Student: The target is thioredoxin H5 from a flowering plant: MAGEGEVIACHTLEVWNEKVKDANESKKLIVIDFTASWCPPCRFIAPVFAEMAKKFTNVVFFKIDVDELQAVAQEFKVEAMPTFVFMKEGNIIDRVVGAAKDEINEKLMKHGGLVASA

The starting binder is this nanobody, numbered sequentially along its chain: QVQLVESGGGLVQAGGSLRLSCAASRRTSSLYTVAWFRQAPGKEREFVAKIRLSDGSTTYGDSVKGRFTISRDNAEYLVYLQMDSLKPEDTAVYYCAAPVFFPDTNDPEKYNYWGQGTQVTVSS

Modelled complex:
């Protein structure tokens, strides 16, 4: 079950496979923050992404460290950090490369179809 | 999009030194690996050095090993190529480049991001 209003950190492939399977079966929009601990723009955007998770409670928010789960980052063709991948029912439908708050929010609204509750 | 910008090229006498710099034009993202390639007139691009930005691990081409040093400053989004004991055969346009995330490769065809190049000329 996705953490309601929280970013779900996946540290192992087993946890990732289980959580992403459940999220895809729920048919909710999924957004994945591919991040790295040594990446300054990743650290800048992380609290912003966490606040978005609190606002878009119908969207499943994941966080993957590219050093911990390199095979997953490669599968999603991550080229720079941070990269935000938007996925629904197992299909990648959009992405944002870089710590671009406004673009991430725009994609959440476009694909989630929900205005964040106040 | 990430853009790479080289600087520090120039003319130097054999035995001299230069330091090249590679910078991203935007500070909204970090690359995983940065490499230097060079191309002399009439030759194919040659791998020079690469550095993994996560841990600083380095790889060097055989022709430059022991003379060139690649290094990083993650806080400033900079990668350096220190070139010592320069020889006339080091004369080339030097490019910084970054691959798709996981080609552990020295093949320039696997690199997606390229700078415009900086000329290094080593006179005898």
């Amino acid at each position: 079950m996705a953490g309601e209003g929280e970013v779900i950190a996946c540290h192992t492939l087993e946890v990732w496979n289980e959580k992403v399977k459940d999220a895809n079966e729920s048919k909710k929009l999924i957004v994945i923050d591919f991040t790295a601990s040594w990446c300054p723009p990743c650290r800048f955007i992380a609290p912003v992404f966490a606040e978005m998770a609190k606002k878009f409670t119908n969207v499943v928010f994941f966080k993957i460290d590219v050093d911990e789960l390199q095979a997953v980052a490669q599968e999603f063709k991550v080229e720079a950090m941070p990269t935000f991948v938007f996925m629904k029912e197992g299909n990648i439908i959009d992405r944002v490369v870089g710590a671009a708050k406004d673009e991430i929010n725009e994609k959440l609204m476009k694909h989630g179809g929900l205005v964040a509750s106040a | 999009q990430v853009q790479l910008v080289e600087s520090g090229g120039g003319l130097v006498q054999a035995g001299g030194s230069l330091r090249l710099s590679c910078a991203a034009s935007r500070r909204t993202s970090s690359l995983y690996t940065v490499a230097w390639f060079r191309q002399a007139p009439g030759k194919e691009r040659e791998f020079v050095a690469k550095i993994r930005l996560s841990d600083g691990s380095t790889t060097y081409g055989d022709s430059v090993k022991g003379r060139f040093t690649i290094s990083r400053d993650n806080a400033e989004y900079l990668v350096y190529l220190q070139m010592d004991s320069l020889k006339p055969e080091d004369t080339a346009v030097y490019y910084c480049a970054a691959p798709v995330f996981f080609p552990d490769t020295n093949d320039p065809e696997k690199y997606n991001y390229w700078g415009q190049g900086t000329q290094v000329t080593v006179s005898s």

Where do they meet?

Tutor: The site spans the target's Trp38 to Pro41, Val66 and Asp67, a helix bearing Gln70, Ala73 and Gln74, a loop from Lys77 to Pro82, and Val97 to Ala99. The binder's Thr28 and Ser30 form backbone hydrogen bonds with target Ala99 and Met81. All structures and binding effects here are computed, not measured.

Student: The first variant changes phenylalanine 101 to leucine, in CDR3. How does it compare with the start?

Tutor: It ranks higher and becomes the reference, our best design so far. Phe101 only grazes target Gln74, whereas leucine nestles against Val66, Val78 and Met81 and forms a backbone hydrogen bond with Val78. A smaller, branched side chain seems to suit this hydrophobic patch, although binder Tyr32 loses a hydrogen bond to Gln70.

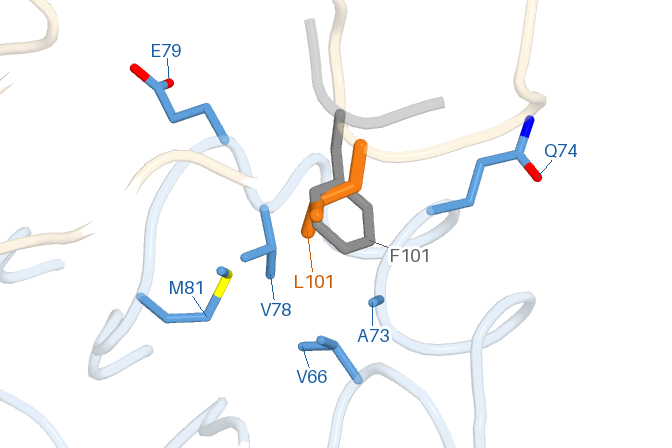
Phenylalanine 101 to leucine near target Val66, Val78 and Met81, with the old side chain gray, the new one orange and target residues blue. Each close-up shows one of several predicted models, with close polar atoms joined by dashes; the description keeps to bonds found in a majority of the models.

Student: And its neighbor, phenylalanine 102 to tryptophan?

Tutor: That is predicted to be neutral, so phenylalanine stays. Both rings lie against target Gln70 and Gln74, and tryptophan also reaches Val66, without apparent benefit.

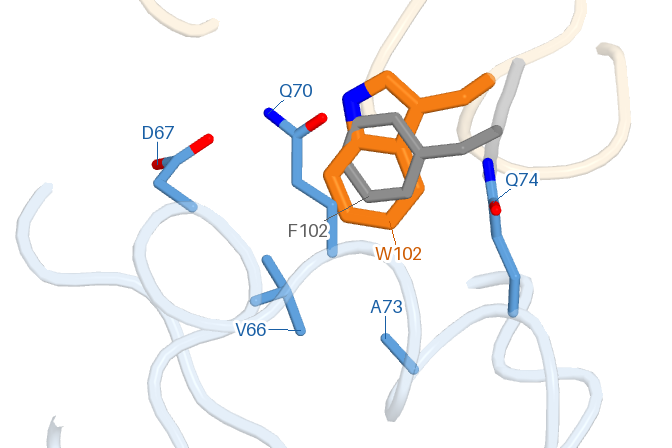
Phenylalanine 102 to tryptophan near target Val66, Gln70 and Gln74.

Student: What about leucine 31 to tyrosine and tyrosine 32 to asparagine in CDR1, together with leucine 101 to glutamate?

Tutor: The variant ranks far lower and is dropped. No reliable binding arrangement emerges. In the reference, Leu31 touches target Ala80, while Tyr32 contacts Trp38, Val66 and Met81 and hydrogen-bonds to Asp67. Losing that ring or putting a charge in Leu101's hydrophobic patch could be costly, but the effects can't be separated.

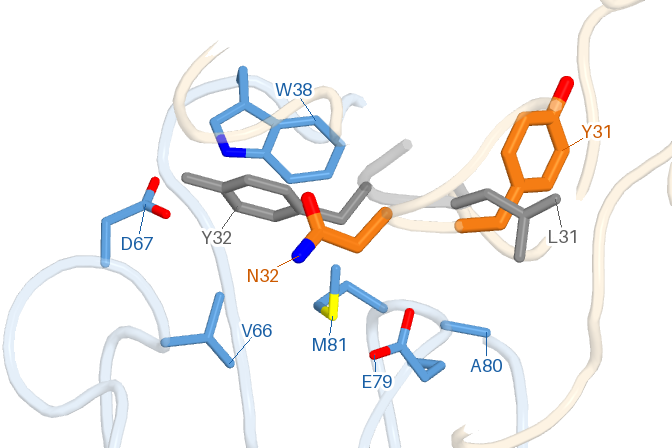
Leucine 31 to tyrosine and tyrosine 32 to asparagine, with target Trp38, Asp67 and Ala80.

Student: What does aspartate 107 to serine do in CDR3?

Tutor: Predicted binding is essentially unchanged, and the reference stands. Neither residue keeps a steady contact with the target, though binder Leu101 slips away from Met81.

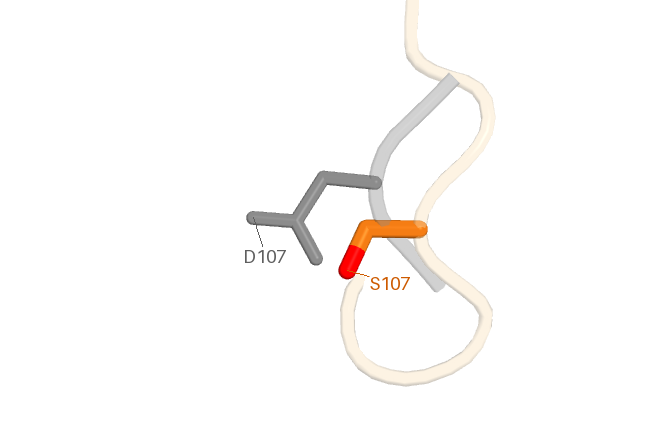
Aspartate 107 to serine, with no target residue close enough to draw.

Student: And tyrosine 113 to histidine, at the end of CDR3?

Tutor: This is computed to be favorable and is carried forward. Both rings rest against target Glu79 and hydrogen-bond to it, so the contacts don't explain the gain.

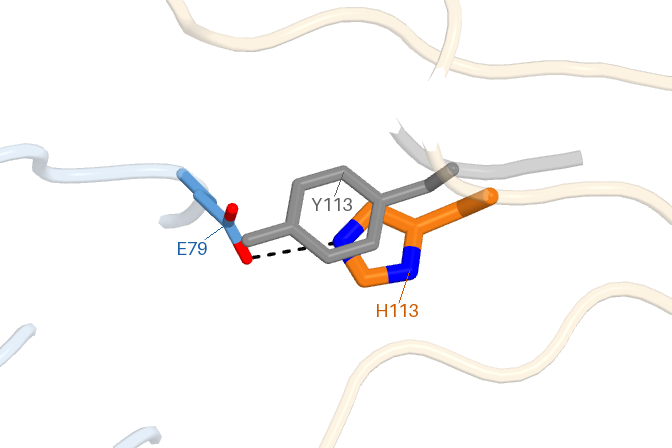
Tyrosine 113 to histidine beside target Glu79.

Student: How does serine 54 to arginine fare in CDR2?

Tutor: Predicted binding is improved, giving a new reference. Serine touches only target Trp38. Arginine keeps that contact and extends its positive charge to Asp67, forming a salt bridge that probably explains the gain. Binder Val100 also settles against Glu79.

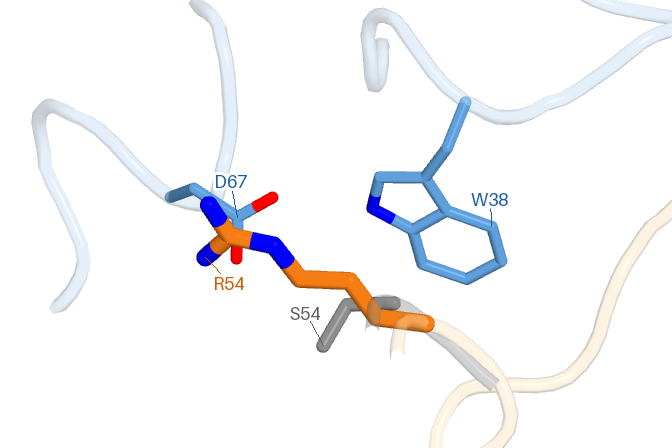
Serine 54 to arginine with target Trp38 and Asp67.

Student: What happens with tyrosine 32 to leucine?

Tutor: It is predicted to be strongly deleterious, so tyrosine remains. Leucine retains target Trp38 but loses Val66, Met81 and Asp67, including the hydrogen bond, and binder Val100 leaves Glu79. Hydrophobicity alone seems insufficient here: tyrosine offers both a broad ring and a hydroxyl.

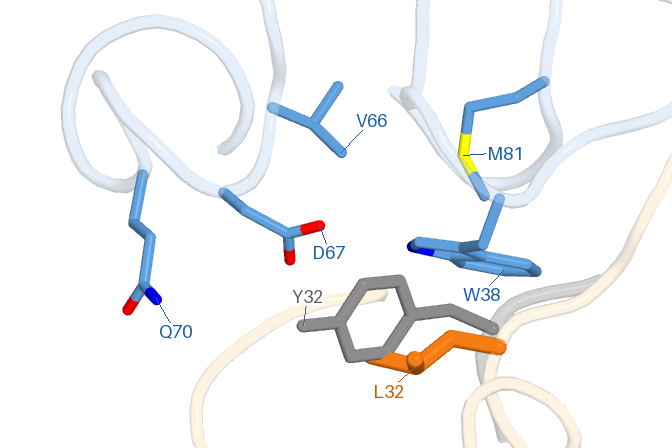
Tyrosine 32 to leucine among target Trp38, Val66, Asp67 and Met81.

Student: What about serine 29 to valine, aspartate 55 to asparagine and valine 100 to tyrosine, one in each CDR?

Tutor: Together they rank higher, and all enter the reference. Residue 29 only brushes the target around Pro41 and Met81 either way, and residue 55 has no lasting contact. The larger Tyr100 spans target Lys77 as well as Glu79, and binder Leu101 gains Ala80. That added packing may help, but no single mutation can take the credit.

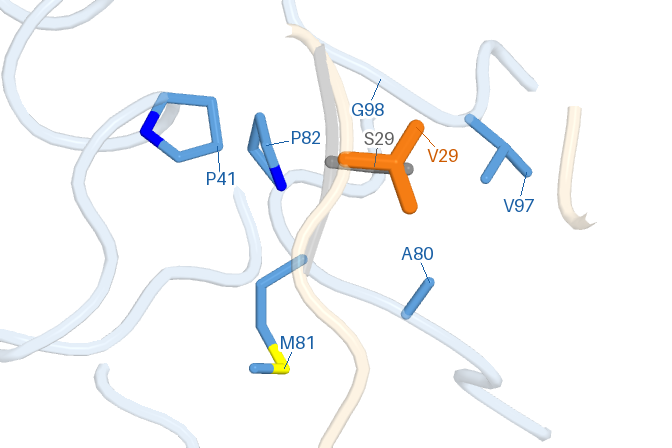
Serine 29 to valine near target Pro41, Ala80, Met81 and Val97.

Student: How does phenylalanine 102 to tryptophan do in this reference?

Tutor: Here it ranks far lower and is discarded. Phenylalanine now contacts target Val66, Gln70, Ala73 and Gln74. Tryptophan keeps only the glutamines, and binder Leu101 loses Glu79 and Ala80. Perhaps the bulkier ring, tolerated earlier, no longer fits once the surrounding loop sits more snugly.

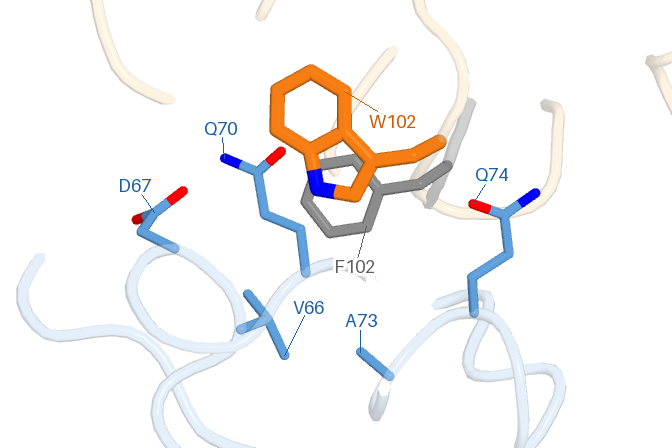
Phenylalanine 102 to tryptophan beside target Val66, Gln70, Ala73 and Gln74.

Student: And proline 99 to histidine, in CDR3?

Tutor: Predicted binding is sharply reduced, so proline stays. It only skims target Glu79, and histidine makes no steady contact. Despite some new contacts elsewhere, binder Tyr100 loses Lys77, and Leu101 loses Glu79 and its backbone bond to Val78. Proline's rigid ring may hold the loop in shape.

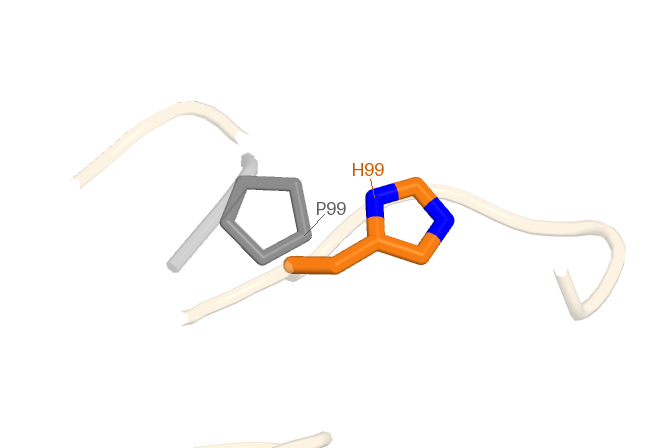
Proline 99 to histidine, with no target residue near enough to show.

Student: What if we change arginine 54 to serine again?

Tutor: The reversal is computed to be unfavorable, and arginine is kept. Serine still touches target Trp38, but the Asp67 salt bridge disappears, supporting the idea that this charge pair matters. Binder Leu101 also loses Ala80.

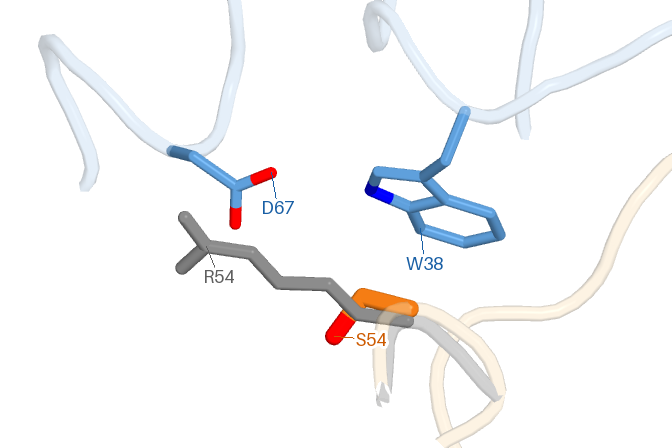
Arginine 54 to serine with target Trp38 and Asp67.

Student: What about proline 103 to serine, also in CDR3?

Tutor: It ranks lower and is set aside. Proline leans on target Gln74, a contact serine lacks. Binder Val29 and framework Tyr77 gain contacts, but Tyr32 loses Val66 and Met81, and Tyr100 loses Lys77. A more flexible loop may let the binder shift.

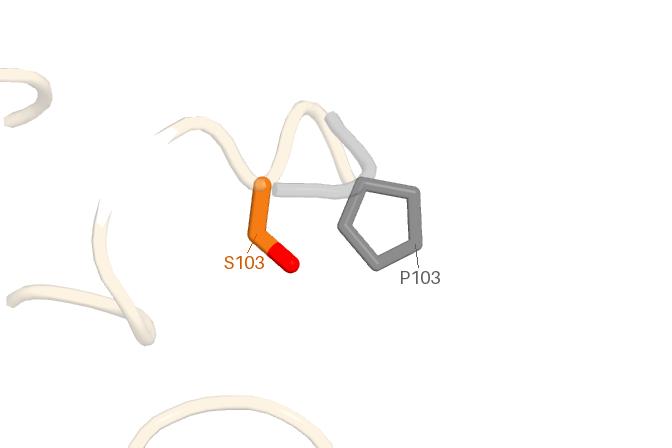
Proline 103 to serine, with the old binder laid onto the new pose and no target residue close enough to draw.

Student: And proline 99 to tryptophan?

Tutor: That is predicted to be highly deleterious, and the reference holds. There is no dependable pose from which to read contacts. As with histidine, replacing proline with a bulky ring may distort CDR3.

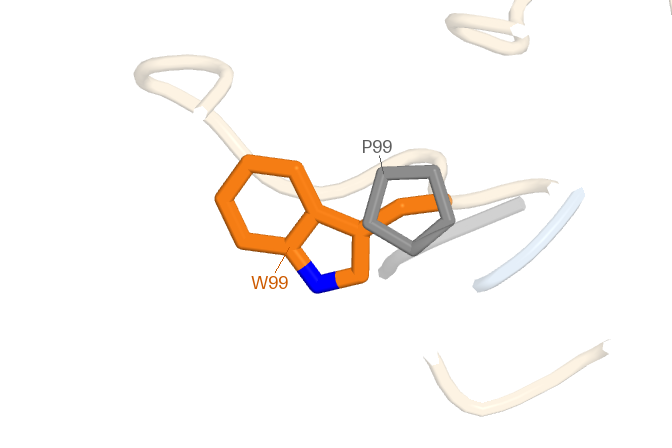
Proline 99 to tryptophan, laid onto the reference's pose, with no target residue close enough to draw.

Student: How does leucine 101 to phenylalanine compare?

Tutor: It ranks far lower, so leucine stays. Leucine contacts target Val66 and the stretch from Val78 to Met81. Phenylalanine touches only Gln74 and forfeits the Val78 backbone bond, while binder Arg54 packs less against Asp67. As in the starting design, the ring seems unable to fit the patch.

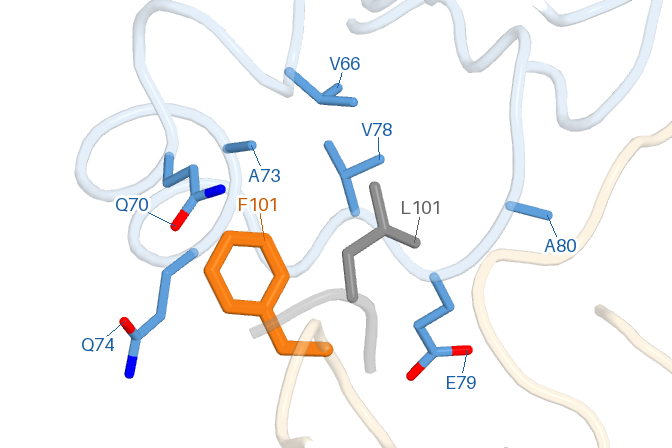
Leucine 101 to phenylalanine near target Val66, Gln74 and Val78.

Student: What about leucine 101 to threonine, phenylalanine 102 to methionine and asparagine 112 to aspartate, all in CDR3?

Tutor: The combination is computed to be very unfavorable and is not kept. Threonine preserves the backbone bond but touches only target Ala73 and Val78, and methionine retains only Gln70. Binder Asn112's hydrogen bond to Glu79 vanishes, plausibly because aspartate and glutamate repel. Any of these could contribute.

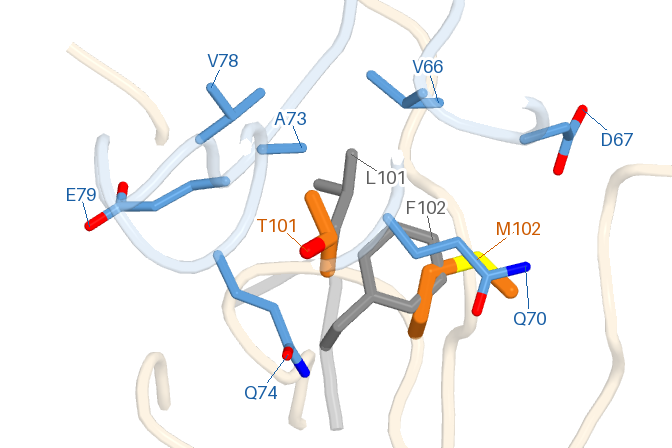
Leucine 101 to threonine and phenylalanine 102 to methionine near target Gln70, Ala73 and Val78.

Student: Which design is best overall?

Tutor: The one carrying Val29, Asn55 and Tyr100 on top of Leu101, His113 and Arg54. It ranks far higher than the start, with a confidently predicted interface: QVQLVESGGGLVQAGGSLRLSCAASRRTVSLYTVAWFRQAPGKEREFVAKIRLRNGSTTYGDSVKGRFTISRDNAEYLVYLQMDSLKPEDTAVYYCAAPYLFPDTNDPEKYNHWGQGTQVTVSS

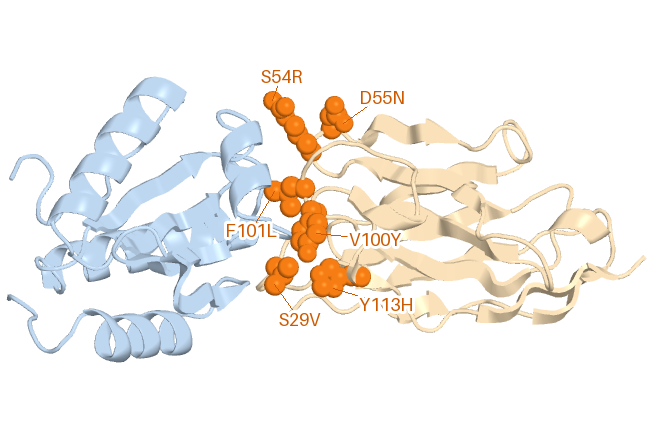
The final complex, with the target pale blue, the binder pale orange and side chains that differ from the start as orange spheres.

Student: So what does this target want from a binder?

Tutor: The predictions favor leucine at binder position 101, filling the patch around target Val66, Val78 and Met81, with phenylalanine at 102 along the helix. Target Trp38 and Asp67 suit a hydrogen-bonding aromatic, Tyr32, and a long positive side chain, Arg54. Target Glu79 takes hydrogen bonds from Asn112 and His113, with Tyr100 alongside, while Thr28 and Ser30 attach through their backbones.

The predictions disfavor phenylalanine at 101, leucine at 32, tryptophan at 102 in the final setting, and replacing the binder's Pro99 or Pro103. Polar residues at 101 and an acid at 112 also look risky, though they appear only alongside other mutations.